# A nanobody against a Microbacterium cysteine hydrolase

The target was a cysteine hydrolase family protein from Microbacterium sp. kSW2-24, possibly a single domain of it. Its site combined helices and loops, with small hydrophobic side chains lying beside polar ones.

Target sequence: MPLAPLDENVALIVVDLQVATAPRMEQDTLERVVANTNTLAAAFRASGKPVVVATVSGSVPGRTEMTKAHGVSTVPAGGDAPLPSLVTDAADIRIRRAPWSAFAGSDLHDQLSRRGVTQVVVTGVATSIGVESTARDAYALGYSVALPADAVMDFRPDVGAAHLAQIVPLLAEVTTTEELVAALGASGR

Starting nanobody: QVQLQESGGGLVQAGGSLRLSCAASGTTSSILMTGWYRQAPGKEREFVAAIFRSGSTEYADSVKGRFTISRDNAKNTVYLQMNSLKPEDTAVYYCAVATPPGNSPLAEYYWGQGTQVTVSS

Predicted starting complex, target first:
């Protein structure tokens, strides 16, 4: 289905395009995801729409099969920095949090609510983890969600593809970078 | 397990050059990325440069155009060529490698002991 018109108060949320997550990603695809995210962020800023740069930092205390097998995983020093290739701005909303979702353990919902934001666009990594958790939380909080399939990726391509096909349509509109840029131009009038 | 041996640090005057080396041994076939980080006194450790298994590179803005990261796969060694050095480059430089820890989205990191770089005016 074609992308519906964007809400007036739409924000971009960039999830976990950072030093610590990059090594797990296929690098040619990551370059495209970063480039597409930069295109969207520039368009959002030019339209006066908020841009959120979220990175994961620290760890959460829950016991899982992974912590039983490997111990608690945490972000190494300096690893919560956005990738240098990601273009950021001083006016961007900066979120550092430990849980998967950008909304969890942070004031992101408060910041977006005060700005009257009703819709979010989610980009970044990993499709099945930080991206999906953020989209799921946004949906549960009452936001409309749009997700450009060409600006997300997973270190497990088959898992990422399954989420885009089977889960994300329950939470969001699935779109492209090009469609979003076009929609911003139309709505900015 | 992966072991790292750093070398090449030292004292140099501003405008000078140094070349850092990071030799990896052990189970090196799983290395996804080798990088350089630095930590100045009283500051947090910060990213400097990385080279990925694919050959793609990333650089911090503060070093772009002055530092070059490269790799010799035959020797399992990564180099950081540091040119046009400034006093603000003074730090302990750490080599790090990232390896996969199963299904975690975060890589497991192994760190070298660090090598001091001091740039005098």
């Amino acid at each position: 289905m074609p992308l519906a018109p964007l809400d007036e108060n739409v924000a971009l949320i960039v999830v976990d395009l950072q030093v610590a997550t990059a090594p797990r990603m296929e690098q040619d695809t990551l370059e495209r995801v970063v480039a597409n995210t930069n295109t969207l962020a520039a368009a959002f800023r030019a339209s006066g729409k908020p841009v959120v740069v979220a990175t994961v930092s620290g760890s959460v205390p829950g016991r899982t099969e992974m912590t039983k097998a490997h111990g608690v995983s945490t972000v190494p020093a300096g690893g919560d920095a956005p990738l240098p290739s990601l273009v950021t701005d001083a006016a961007d909303i900066r979120i550092r949090r430990a849980p998967w979702s950008a909304f969890a353990g942070s004031d992101l919902h408060d910041q977006l609510s005060r700005r009257g934001v009703t819709q979010v666009v989610v980009t970044g990594v990993a499709t099945s983890i930080g991206v999906e958790s953020t989209a799921r939380d946004a949906y549960a909080l009452g936001y409309s969600v749009a997700l450009p399939a060409d600006a997300v990726m997973d270190f497990r391509p088959d898992v990422g593809a399954a989420h885009l096909a089977q889960i994300v349509p329950l939470l969001a509109e699935v779109t492209t970078t090009e469609e979003l840029v076009a929609a911003l131009g139309a709505s900015g009038r | 397990q992966v072991q790292l041996q750093e070398s090449g640090g030292g004292l140099v005057q501003a405008g000078g050059s140094l070349r850092l080396s990071c030799a990896a041994s052990g189970t090196t076939s799983s290395i996804l990325m080798t990088g350089w980080y630095r930590q100045a006194p009283g500051k947090e450790r910060e990213f400097v440069a990385a080279i990925f298994r694919s050959g793609s590179t990333e650089y911090a803005d503060s070093v772009k155009g002055r530092f070059t990261i490269s790799r010799d796969n035959a020797k399992n060694t990564v180099y950081l060529q540091m040119n046009s050095l400034k006093p603000e480059d003074t730090a302990v430089y750490y080599c790090a490698v990232a390896t996969p820890p199963g299904n975690s989205p975060l890589a497991e990191y192994y760190w070298g002991q660090g090598t001091q770089v001091t740039v005098s005016s």

Residues are numbered sequentially along each chain, without an antibody numbering scheme. At the start, all three of the binder's CDR loops met the target helix carrying P23 and R24, while its framework leaned on target V19, P76, A77 and P84.

Every structure and outcome here was computed, and none was measured by experiment. Each round applied a few swaps to the parent, the best design so far, and was compared with it.

## Round 1: G102D and S104M

G102D and S104M, both in CDR3, sent computed binding sharply up, and both were kept. M104 retained serine's backbone hydrogen bond to target R24 and added packing against target M66, a natural partner for a flexible hydrophobic chain. D102 lost glycine's backbone bond to R24 and only grazed the target, so methionine seemed the likelier contributor.

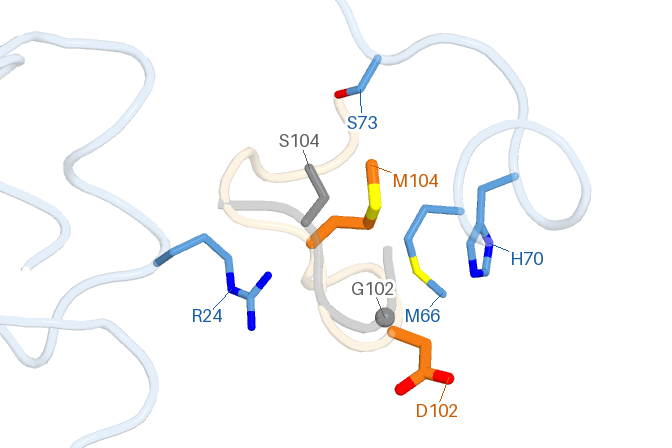
S104M and G102D near target R24, M66, H70 and S73, with old side chains gray, new ones orange and target residues blue. These views use one predicted model apiece and draw its polar contacts as dashes; only those that persist from model to model count as bonds in the text.

## Round 2: F52W and P100N

With F52W in CDR2 and P100N in CDR3, computed binding went far down. W52 gained a hydrogen bond to target Q27 but lost phenylalanine's contact with target P23, perhaps because its larger ring sat differently. N100 replaced packing on target R24 with a hydrogen bond. Two new polar contacts did not save the pair.

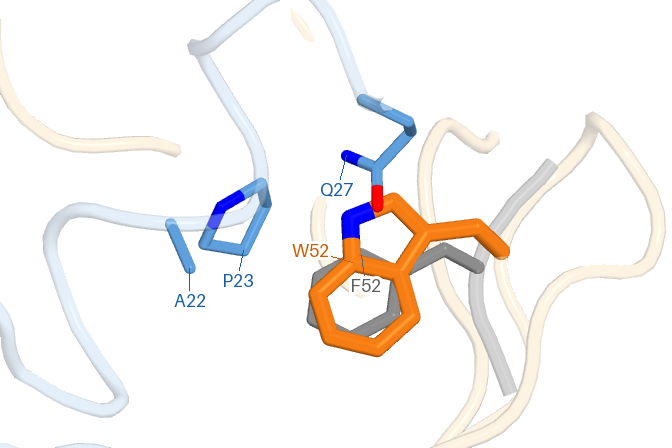
F52W beside target A22, P23 and Q27.

## Round 3: F52H and Y59F

The CDR2 swaps F52H and Y59F lowered computed binding. H52 still met target A22, P23 and Q27, and position 59 still only brushed target P84. Nearby, however, binder S56 and E58 lost hydrogen bonds to target E31 and the S85 backbone, suggesting that the loop had shifted.

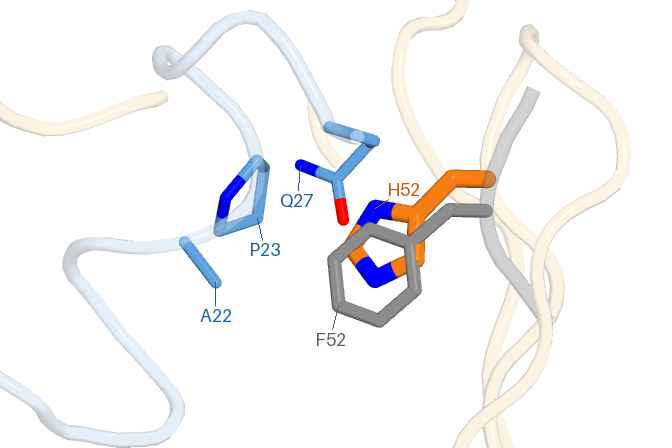
F52H with target A22, P23 and Q27.

## Round 4: F52Y and D102G

Computed binding went up with F52Y and D102G, which entered the parent. Tyrosine preserved the aromatic packing on target A22, P23 and Q27, while the return to glycine restored the backbone hydrogen bond to target R24. Glycine's flexibility may have helped CDR3 present that bond, though the swaps were not tested separately.

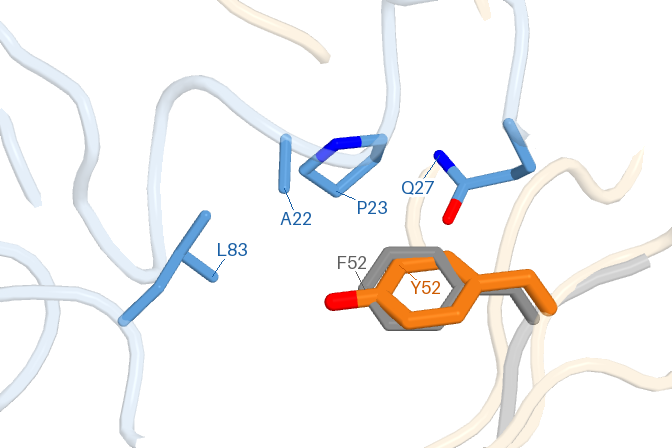
F52Y among target A22, P23, Q27 and L83.

## Round 5: Y52L and M104N

Y52L with M104N drove computed binding steeply down, and no reliable complex could be modelled. The swaps removed the ring that lay on target A22 and P23 and the hydrophobic chain that reached target M66 and H70. Either loss could have mattered.

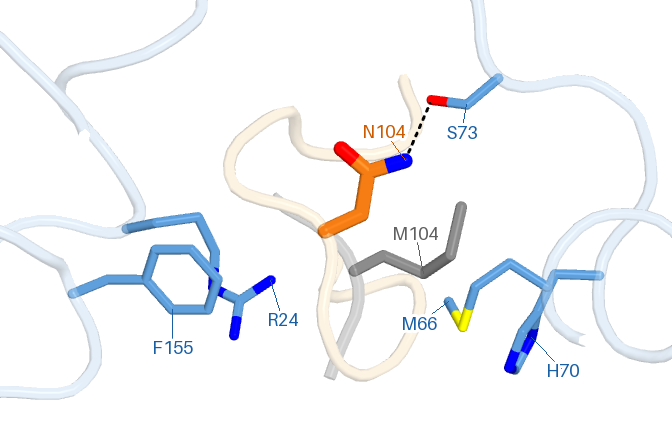
M104N near target R24, M66, H70, S73 and F155.

## Round 6: S54T and L106P

After S54T in CDR2 and L106P in CDR3, computed binding went down heavily and the binder's placement became uncertain. S54 had touched target Q27, and L106 had covered target A20 and T21. Proline shortens that reach and constrains the backbone, making it a plausible but unproven cause.

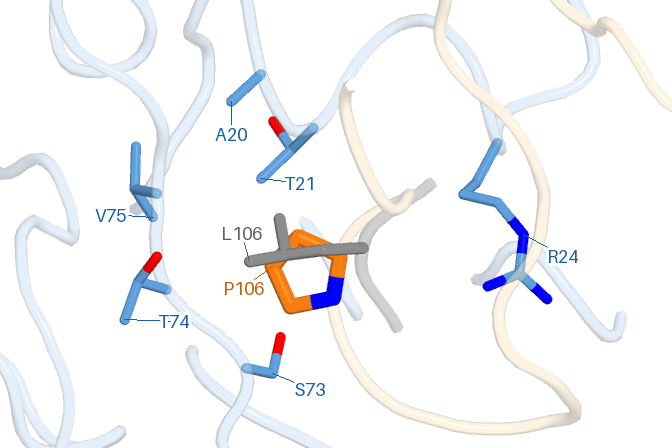
L106P with target A20, T21, R24 and S73 to V75.

## Round 7: S56G and P101L

S56G in CDR2 and P101L in CDR3 raised computed binding and were carried forward. S56 had by now only skimmed target Q27 and E31, so little was given up when glycine made no lasting contact. L101 packed against target H70, which proline had scarcely reached, and its longer hydrophobic chain may explain the gain.

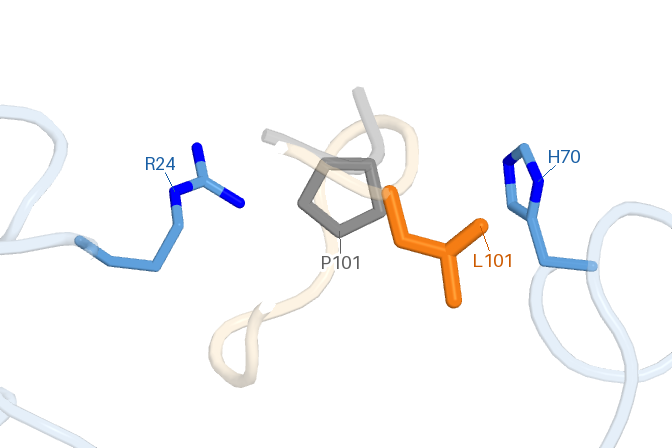
P101L beside target R24 and H70.

## Round 8: L32F and Y59H

Computed binding went down a long way with L32F in CDR1 and Y59H. F32 lay against target P23 and R24 as leucine had, and H59 stayed at the fringe of target P84. The contacts did not explain the fall.

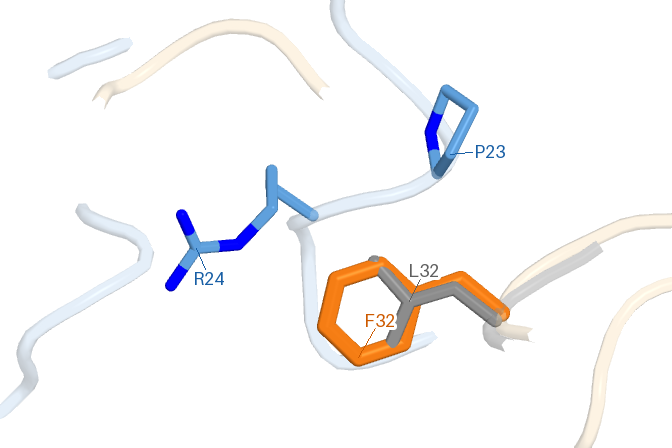
L32F against target P23 and R24.

## Round 9: Y52L and M104Y

Pairing Y52L with M104Y brought computed binding sharply down. L52 kept only target Q27, losing A22 and P23, and binder E58 lost a hydrogen bond to target S85. Y104, by contrast, retained target R24 and M66, reached S73, and hydrogen-bonded to the backbone of T67 and G71. Since leucine at 52 had now featured in two large drops, suspicion fell on the missing ring.

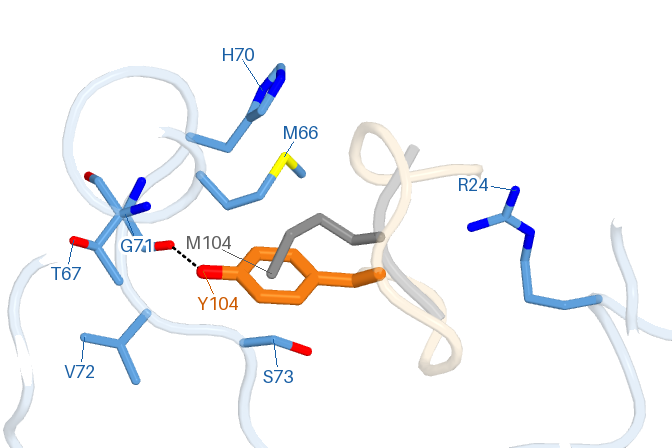
M104Y among target R24, M66, T67 and H70 to S73.

## Round 10: L32F and L101R

L32F with L101R took computed binding down. R101 still packed on target H70 and added hydrogen bonds to the backbone of H70 and V72, while F32 kept leucine's partners. F32 was common to this loss and that of round 8, although the cost of confining a charged arginine could also have contributed.

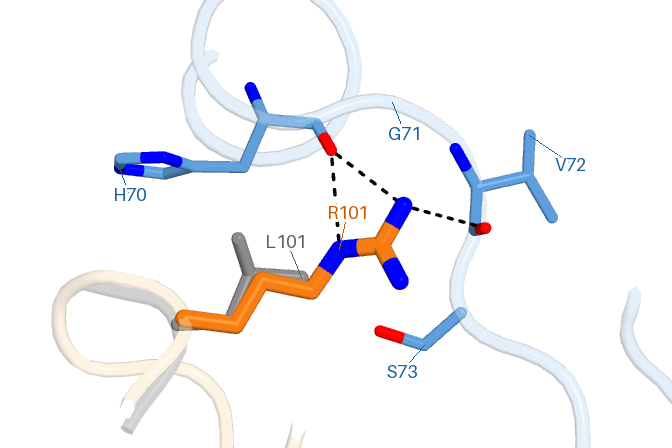
L101R alongside target H70, G71, V72 and S73.

## Round 11: E58L and Y109L

E58L in CDR2 and Y109L in CDR3 left computed binding far down, with no dependable model of the complex. Leucine could not reproduce E58's hydrogen bonds to target S85, and the second swap removed the ring resting on target P76. Aromatic rings stack well on proline, so that loss may have been costly.

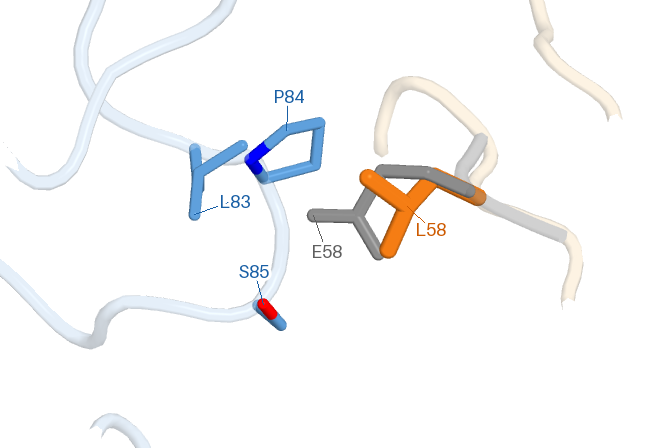
E58L near target L83, P84 and S85.

## Round 12: E58P and Y59E

The neighbouring swaps E58P and Y59E pushed computed binding well down. P58 gave up the bonds to target S85 and found no steady partner in return, while E59 remained marginal to target P84. Proline may also have distorted this strand of the binder.

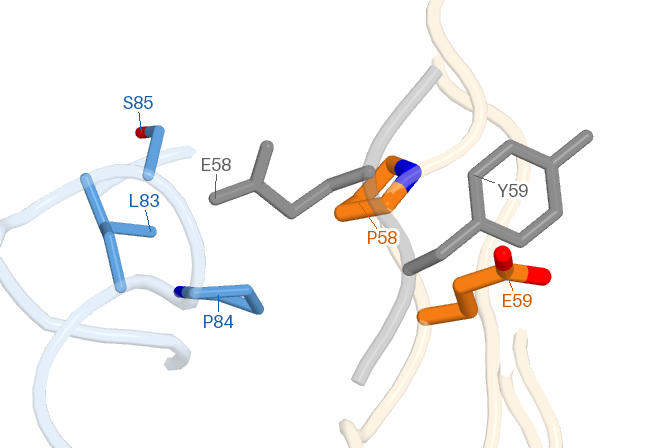
E58P and Y59E near target L83, P84 and S85.

## Round 13: M33W, E58M and M104Y

With M33W in CDR1, E58M and M104Y, computed binding went up, and all three joined the parent. W33 covered target A22 as well as P23. M58 traded the bonds to target S85 for hydrophobic packing on L83 and P84. Y104 repeated its round 9 contacts, its ring and hydroxyl suiting a patch that offered both target M66 and accessible backbone.

Elsewhere, binder Y52 gained a hydrogen bond to the target A22 backbone and binder T57 a backbone bond to target Q27, while binder L32 let go of P23 and R24. No single swap could be credited.

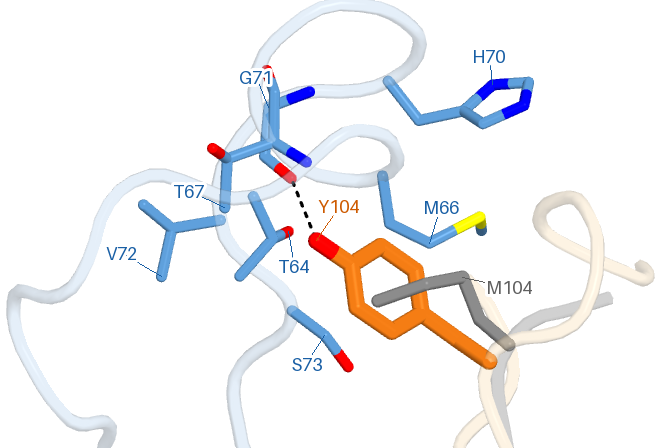
M104Y surrounded by target T64, M66, T67 and H70 to S73.

## Round 14: Y52E and Y59L

Y52E and Y59L sent computed binding steeply down. E52 held only target Q27, forfeiting the packing on A22 and P23 and the bond to the A22 backbone; binder T57 also lost its bond. L59 hardly met the target. A charged carboxylate was probably a poor cover for alanine and proline.

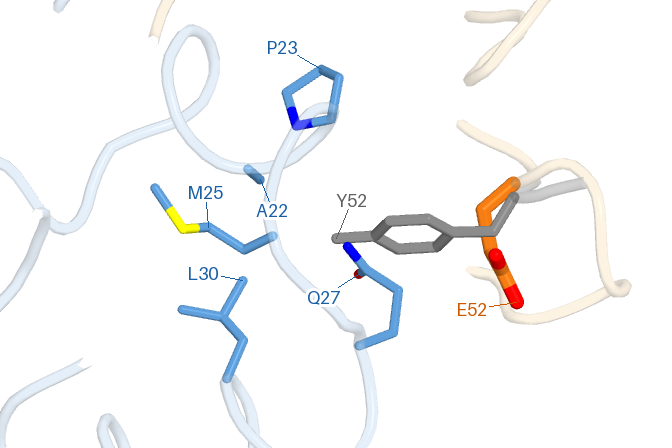
Y52E facing target A22, P23, M25, Q27 and L30.

## Round 15: Y52F, T57I and A98P

Computed binding went far down with Y52F, T57I and A98P, and no convincing arrangement emerged. F52 lacked the hydroxyl for bonding to target A22, but phenylalanine had served in earlier parents. That suggested a role for I57, at the backbone link to target Q27, or P98, where a small CDR3 alanine had packed on target P23.

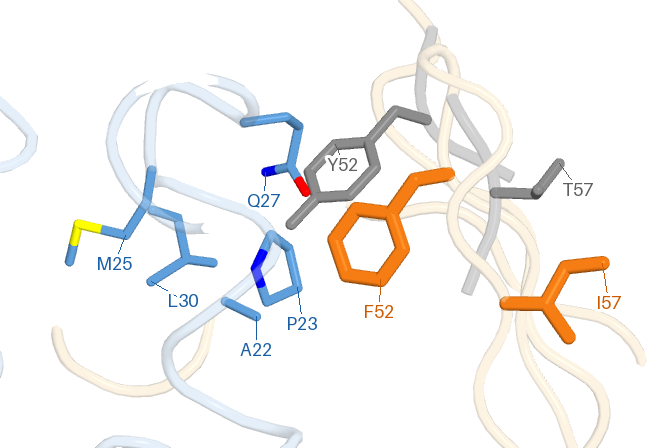
Y52F and T57I with target A22, P23, M25, Q27 and L30.

## Round 16: Y59W and Y109F

Y59W with Y109F moved computed binding down. F109 kept target P76 and added P23, while W59 remained peripheral. Binder W33 lost target A22 and L106 lost target V75, but other contacts formed, leaving the cause unclear.

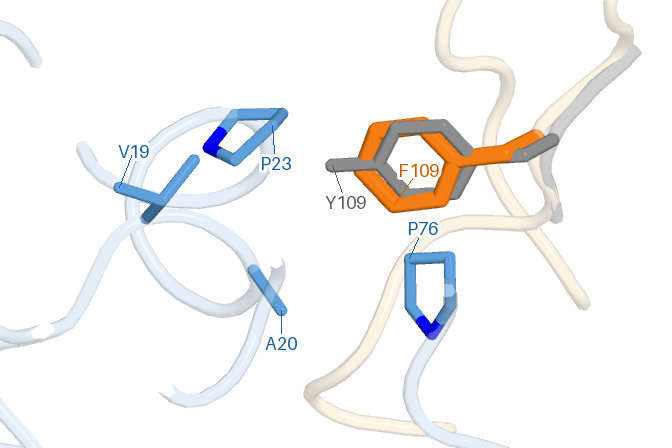
Y109F among target V19, A20, P23 and P76.

## Round 17: Y52K and N103K

Under Y52K and the CDR3 swap N103K, computed binding went sharply down. K52 hydrogen-bonded to target Q27 and the backbone of A22 and M25, but no longer packed on A22 or P23, and binder W33, T57 and M58 each lost a contact. K103 touched target M66 as asparagine had. Extra hydrogen bonds apparently could not replace the ring.

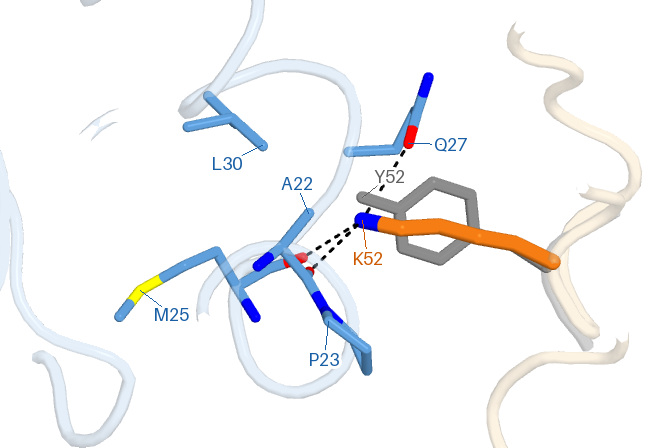
Y52K beside target A22, P23, M25, Q27 and L30.

## The final design and what the target wants

The best design came from round 13. It differed from the start by M33W, F52Y, S56G, E58M, P101L and S104Y, with far higher computed binding and a confidently modelled interface.

Final nanobody: QVQLQESGGGLVQAGGSLRLSCAASGTTSSILWTGWYRQAPGKEREFVAAIYRSGGTMYADSVKGRFTISRDNAKNTVYLQMNSLKPEDTAVYYCAVATPLGNYPLAEYYWGQGTQVTVSS

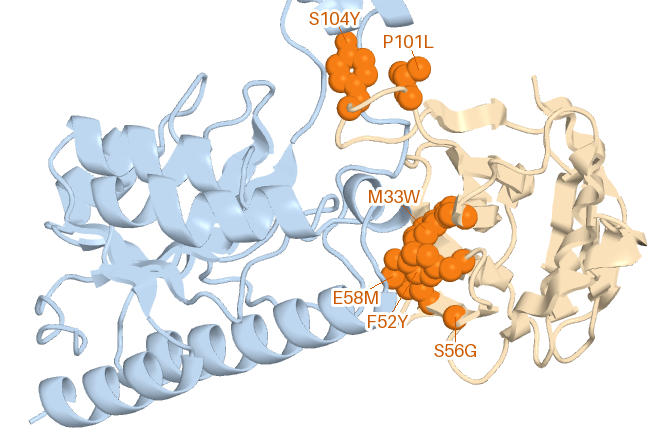
The final complex, with the target pale blue, the binder pale orange and side chains that differ from the start as orange spheres.

The predictions favor aromatic cover over target A22 and P23, supplied by binder Y52 and W33, with a small A98 alongside. In CDR3 they favor leucine at 101 against target H70, glycine at 102 for the backbone bond to R24, and a large residue at 104 reaching M66, where tyrosine also bonds to target backbone. Binder P105 on target I129 and F155, L106 on A20, T21 and V75, and Y109 on P76 extend the hydrophobic surface. Binder F47 and M58 share target P84, though glutamate bonding to S85 also served at 58.

The predictions disfavor charged, aliphatic or differently sized aromatic residues at 52, phenylalanine at 32, and new prolines at 58, 98 or 106. Every design that replaced Y59 also fared worse, despite its marginal contact. Because swaps always came in groups, these preferences remain inferences, but added hydrogen bonds repeatedly failed to make up for lost packing on target A22 and P23.